# Designing a minibinder against a bacterial PTS EIIA domain

The target is a bacterial PTS EIIA type-2 domain-containing protein.

Target sequence: MIKKSLVAKAISLDLPSDKNEAIKVAIKALTKNLSLEEDEVFEAVMAREKALSTAIGLGVAIPHAKIKSIKKFAYSIFCSEDPINFQAPDKTPVRIIVLLLSPENKMKEHVTLLAEISRRLKFSHVRQAILEAKTPKKVAEAFLQAK

Starting binder: MNKKIKKKLLEILKKIVKTYGGSDKILDSDELDEIVEEFLTQLNFQGLYLSPEVIEKIVDEVEEFIKQKGGKITIKELFEVVKKLVLKYVKEEQ

All structures and binding outcomes here are computed, and none has been measured.

## Along the binder's second helix

The Gln42→Met variant's predicted binding parallels that of the parent, here the starting binder. Gln42, on helix 2, only grazes the target's Ser53, and methionine merely brushes Ser53 and Leu52. Its greasier side chain apparently finds little to bury, and glutamine stays.

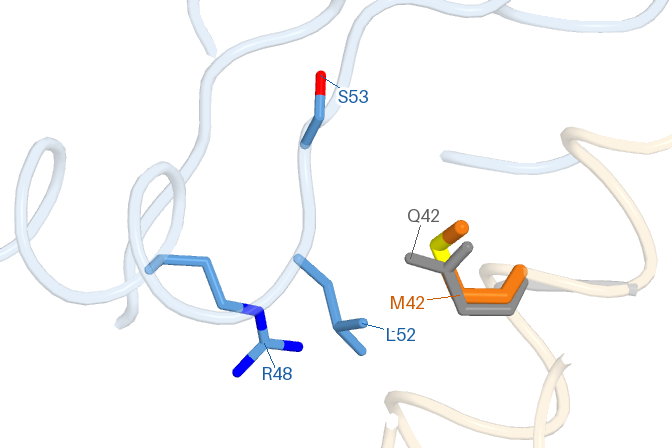
Gln42→Met near the target's Arg48, Leu52 and Ser53, with the old side chain gray, the new one orange and target residues blue. These views use one predicted model apiece and draw its polar contacts as dashes; some don't hold up in repeat predictions, and the text doesn't count them.

For Glu37→Val with Glu56→Tyr, the modelled result is parity with the parent. On helix 2, Val37 still rests against the target's Met107, His110 and Val111, but gives up a salt bridge to Lys66 and a hydrogen bond to His110. On helix 3, Tyr56 lies against the target's Lys108 as glutamate did. New contacts elsewhere may compensate, and neither mutation is kept.

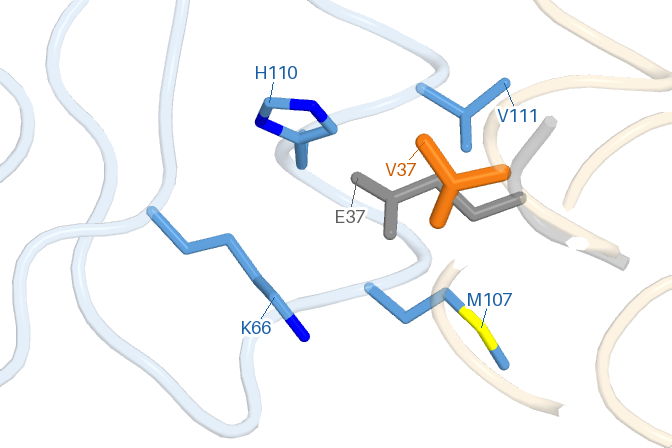
Glu37→Val with the target's Lys66, Met107, His110 and Val111.

Engineered into the parent, Asn44→Gln tightens predicted binding. Either amide sits on helix 2 against the target's Ala115, but the surroundings change: the binder's Asp33 pairs with the target's Lys66, Glu37 trades the target's Met107 for Leu114, and Phe45 reaches the target's Gly57. The extra methylene may help the helix seat differently. This becomes the parent.

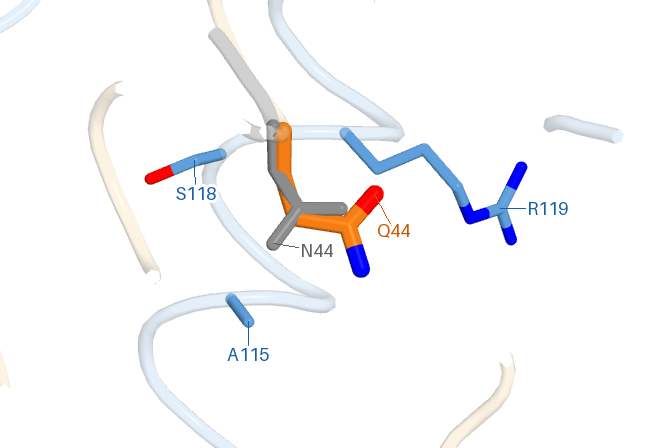
Asn44→Gln by the target's Ala115, Ser118 and Arg119, with the old binder laid onto the new pose.

## The flanking helices

The binder with Thr19→Ala should bind more avidly than the parent. Thr19, on helix 1, leans on the target's Leu52, whereas alanine only skims Ala51 and Leu52. Lighter contact does not explain a gain, though alanine's greater preference for helices might. Ala19 is carried forward.

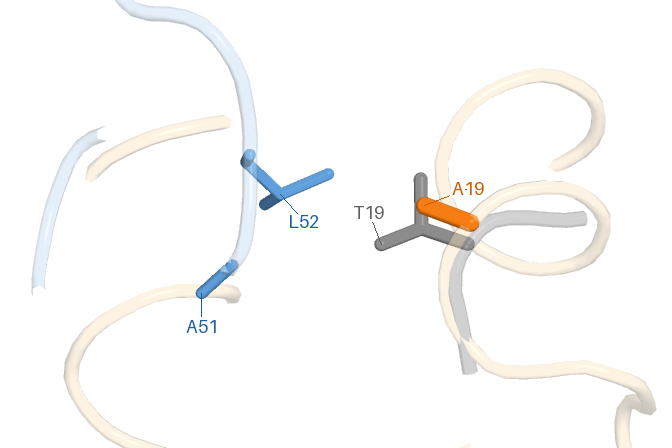
Thr19→Ala beside the target's Ala51 and Leu52.

With Glu64→Asn, the computed grip neither tightens nor loosens. Neither side chain at this helix 3 position makes lasting contact with the target, so the charge seems to matter little. Glu64 stays.

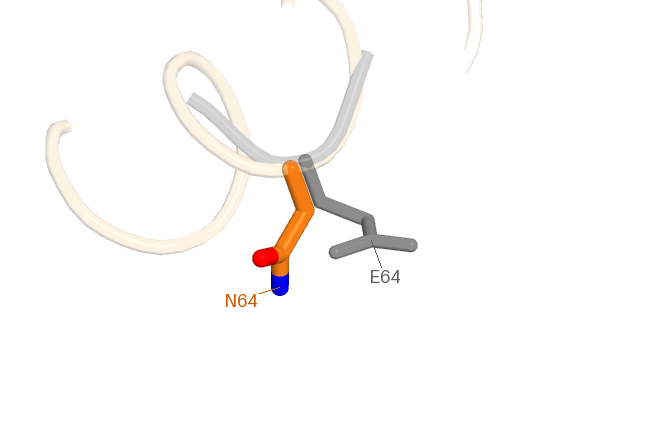
Glu64→Asn, with no target residue near enough to draw.

## Around the target's Arg48, Lys108 and Ile56

The Glu37→Gln variant underperforms the parent in the prediction. By now Glu37 forms a salt bridge with the target's Arg48, hydrogen-bonds to His64 and His110, and touches Leu114. Glutamine retains the His110 bond but settles against Met107 and Val111 instead. Charge probably matters more in this arrangement than when valine was tried, and Glu37 is retained.

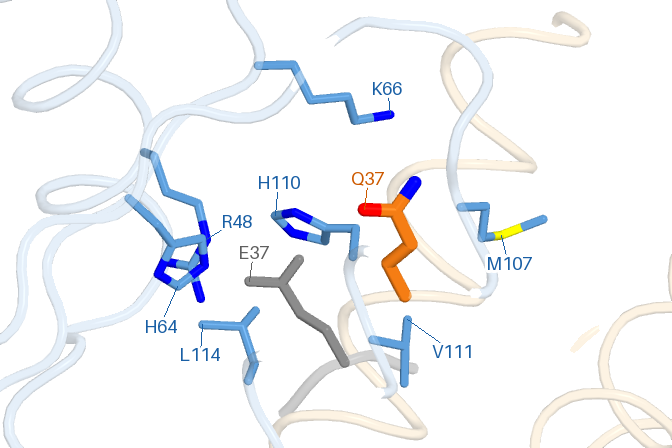
Glu37→Gln among the target's Arg48, His64, Lys66, Met107, His110, Val111 and Leu114.

For Glu34→Gln, the calculation returns a tie with the parent. Both side chains lie from helix 2 against the target's Arg48 without a salt bridge, which suggests this contact does not depend on charge. The parent is unchanged.

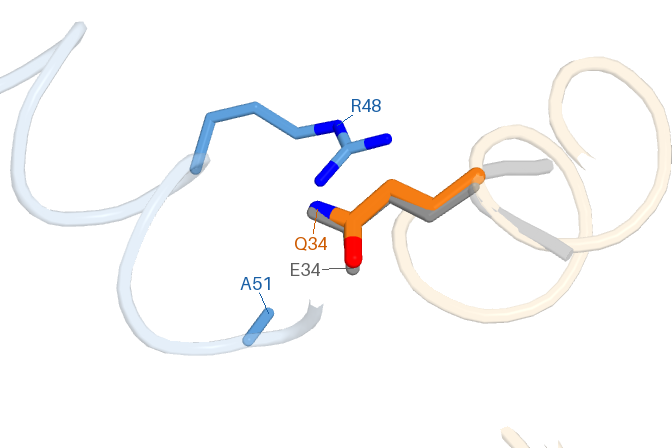
Glu34→Gln near the target's Arg48 and Ala51.

Introduced together, Glu56→Asp and Val59→Leu sharply loosen predicted binding. On helix 3, the shorter Asp56 still meets the target's Lys108, while the larger Leu59 keeps Met107 and Lys108 but loses Val111. The binder shifts, breaking the salt bridges from its Asp33 to the target's Lys66 and from its Glu37 to the target's Arg48, with Glu37 taking Lys66 instead. Either mutation could be responsible, and both are dropped.

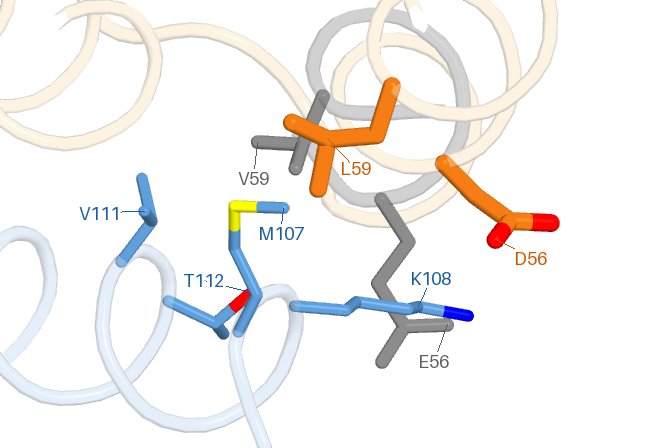
Val59→Leu and Glu56→Asp opposite the target's Met107, Lys108, Val111 and Thr112.

With Gln42→Leu, the binder should hold on about as avidly as the parent. Leucine settles onto the target's Ile56, which glutamine hardly reaches. As with methionine, added hydrophobicity brings no clear benefit, so Gln42 remains.

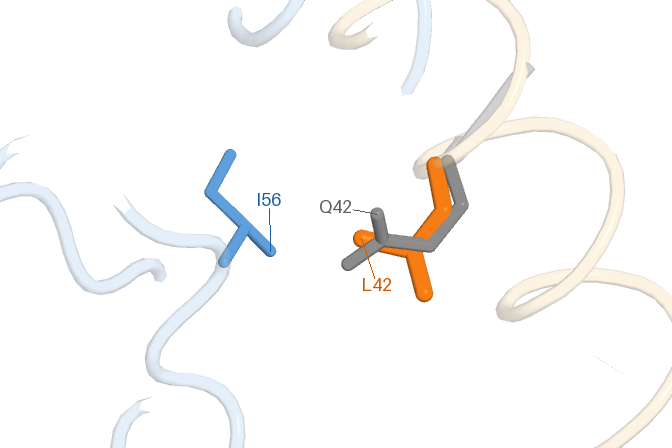
Gln42→Leu next to the target's Ile56.

With Glu37→Trp and Gly47→Asp, the modelled grip loosens. Tryptophan spreads over the target's Thr54, Ile56, His64 and Leu114, forfeiting the Arg48 salt bridge and both histidine hydrogen bonds. In the loop after helix 2, Asp47 loses glycine's faint touch on the target's Lys122. The binder's Leu40 and Gln44 also leave the target's Val111 and Ala115. Bulk at 37 may disturb the fit, but the mutations are not separated, and neither is kept.

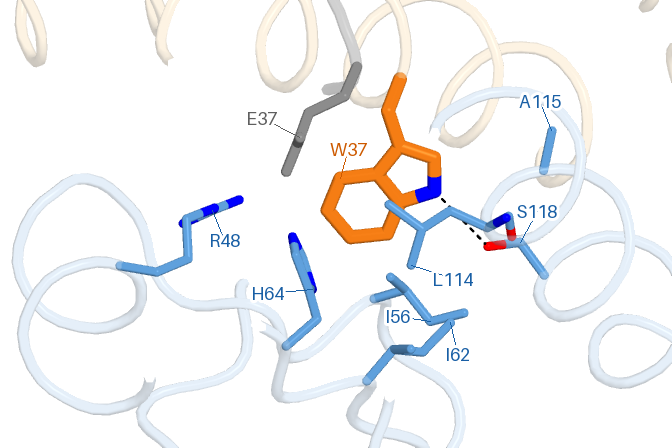
Glu37→Trp among the target's Arg48, Ile56, Ile62, His64, Leu114, Ala115 and Ser118.

## Helix 1 and the target's Leu52

The Ile16→Asp variant is predicted to fall short of the parent. Both residues make only glancing contact with the target's Leu52, so the contacts offer no explanation. A charge replacing a hydrophobic side chain could unsettle the binder's own packing. Ile16 stays.

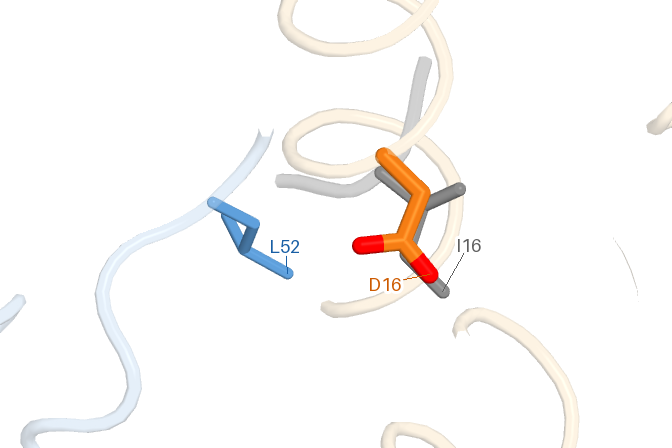
Ile16→Asp near the target's Leu52.

For Tyr20→Met, the computed result is a loss relative to the parent. The tyrosine rests on the target's Leu52, while methionine finds no stable contact. The binder's Asp33 and Glu37 also lose their salt bridges, so the ring may help position the whole binder. Tyr20 is retained.

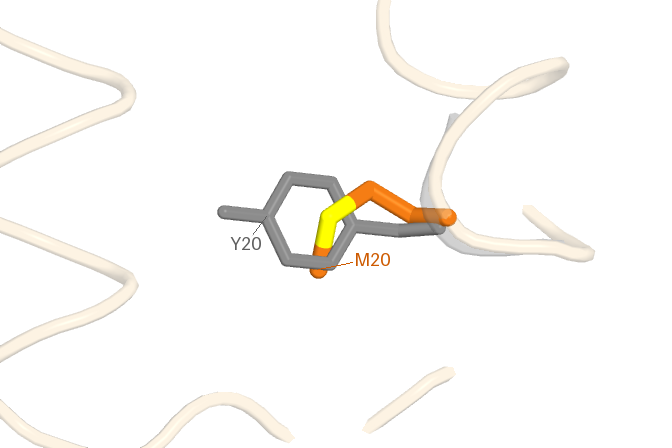
Tyr20→Met, with the old binder laid onto the new pose and no target residue near enough to draw.

## From the target's Ala51 across to Lys108

Built into the parent, Glu34→Tyr and Asp60→Glu tighten predicted binding. Tyr34 keeps the contact with the target's Arg48 and adds Ala51, and an aromatic ring is well suited to lying along an arginine. On helix 3, Glu60 only grazes the target's Lys108, with which aspartate formed a salt bridge. This trial alone cannot divide the credit, and both mutations enter the parent.

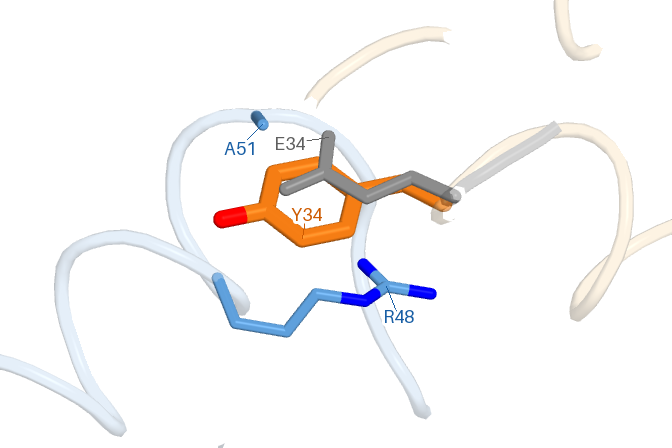
Glu34→Tyr with the target's Arg48 and Ala51.

The binder with Tyr34→Gln should bind less avidly than the new parent. Glutamine still touches the target's Arg48 but misses Ala51. Since Glu60 is unchanged, and glutamine earlier matched glutamate at 34, the ring's broader surface probably contributed to the previous gain. Tyr34 stays.

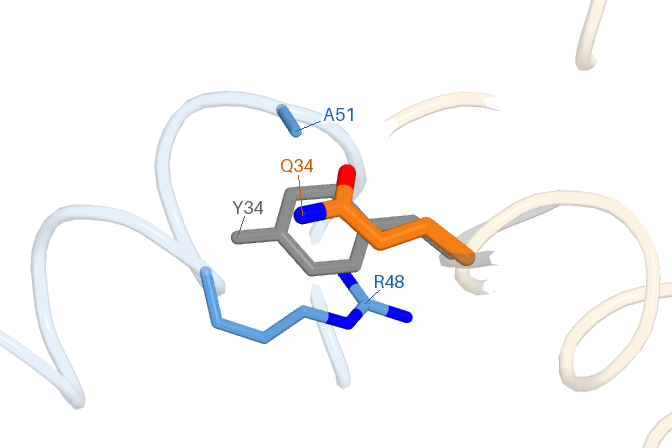
Tyr34→Gln with the target's Arg48 and Ala51.

With Asp33→Leu, the predicted grip loosens greatly. On helix 2, leucine preserves the contact with the target's Met107 but cannot form aspartate's salt bridge to Lys66, and the binder's Val36 slips off Met107. A new bridge from the binder's Glu60 to the target's Lys108 does not make up for it. The Lys66 pairing looks important, and Asp33 is kept.

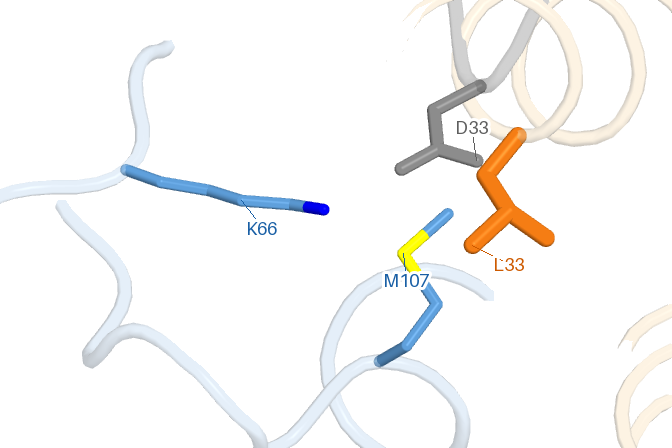
Asp33→Leu by the target's Lys66 and Met107.

The Glu56→Leu variant trails the parent in modelled binding. Both side chains lie against the target's Lys108, so the contacts leave the loss unexplained. A negative charge may help near that lysine, although the earlier variant carrying tyrosine here held level and the one carrying aspartate fell far behind, each with a second mutation. Glu56 remains.

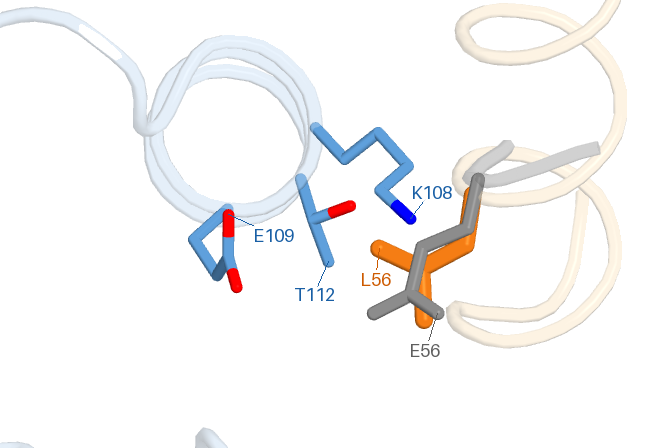
Glu56→Leu near the target's Lys108, Glu109 and Thr112.

For Ile55→Val, the prediction is level with the parent. From helix 3, either branched side chain covers the target's Val111 and Thr112, so the extra carbon appears dispensable. Ile55 stays.

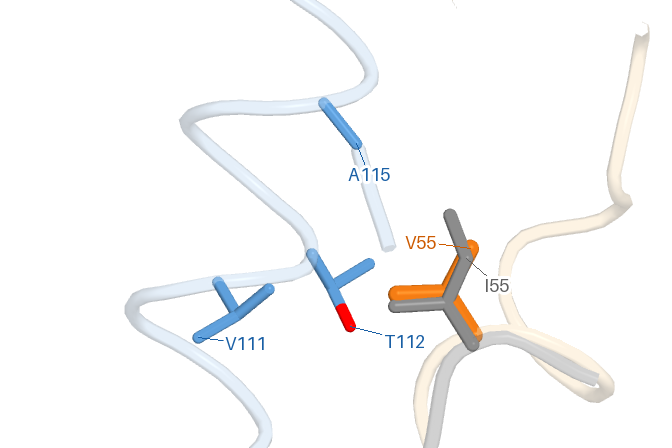
Ile55→Val facing the target's Val111, Thr112 and Ala115.

Made together, Tyr34→Gln and Gln42→Arg loosen predicted binding. Arg42 hydrogen-bonds to the backbone of the target's Ser53 and Ala55 and lies on Ile56, considerably more contact than glutamine makes. Gln34, however, again lacks the target's Ala51. That mutation already costs binding alone, so arginine fails to rescue it but is not shown to be harmful. Neither is adopted.

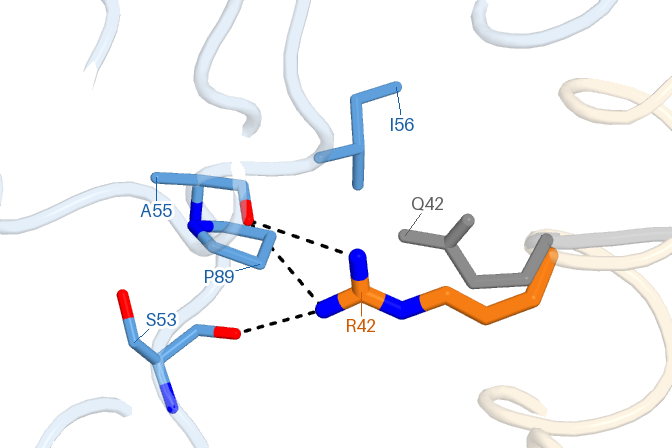
Gln42→Arg among the target's Ser53, Ala55, Ile56 and Pro89.

## What this target wants

The best design carries Thr19→Ala, Glu34→Tyr, Asn44→Gln and Asp60→Glu. It is predicted to bind far better than the starting binder, with a confidently modelled interface.

Final binder: MNKKIKKKLLEILKKIVKAYGGSDKILDSDELDYIVEEFLTQLQFQGLYLSPEVIEKIVEEVEEFIKQKGGKITIKELFEVVKKLVLKYVKEEQ

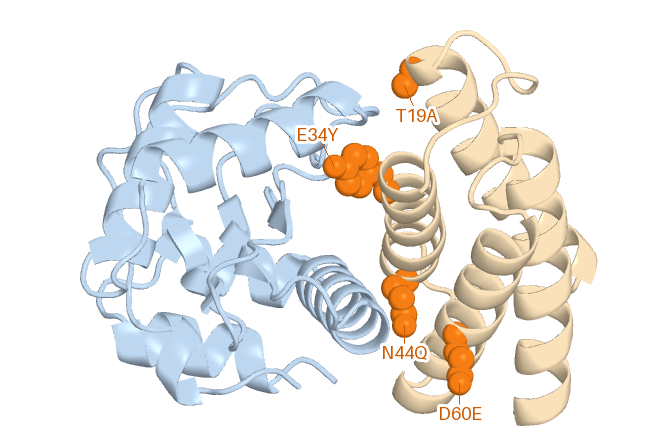
The final complex, with the target pale blue, the binder pale orange and side chains that differ from the start as orange spheres.

The predictions favor a helix 2 that meets the target's basic residues with acids: Asp33 for the target's Lys66, and Glu37 for its Arg48, His64 and His110. They also favor tyrosine at binder position 34, across the target's Arg48 and Ala51, and glutamine over asparagine at 44. On helix 1, they prefer alanine at 19, isoleucine at 16 and tyrosine at 20, near the target's Leu52.

Hydrophobic packing carries much of the rest. The binder's Val36, Leu40, Ile55 and Val59 cover the target's Met107, Val111 and Thr112. Its Phe45 nestles among the target's Ile56, Gly57, Leu58, Ser118, Leu121 and Lys122, and its Tyr49 lies on the target's Arg119. Of these binder positions, only 55 is varied alone, and it accepts valine. Positions 42 and 64 tolerate the single mutations tried, while Glu60's own contribution is unknown.

In this pose, the predictions argue against removing the charge at 33 or 37, losing the rings at 20 or 34, placing aspartate at 16 or leucine at 56, and combining Asp56 with Leu59 or Trp37 with Asp47.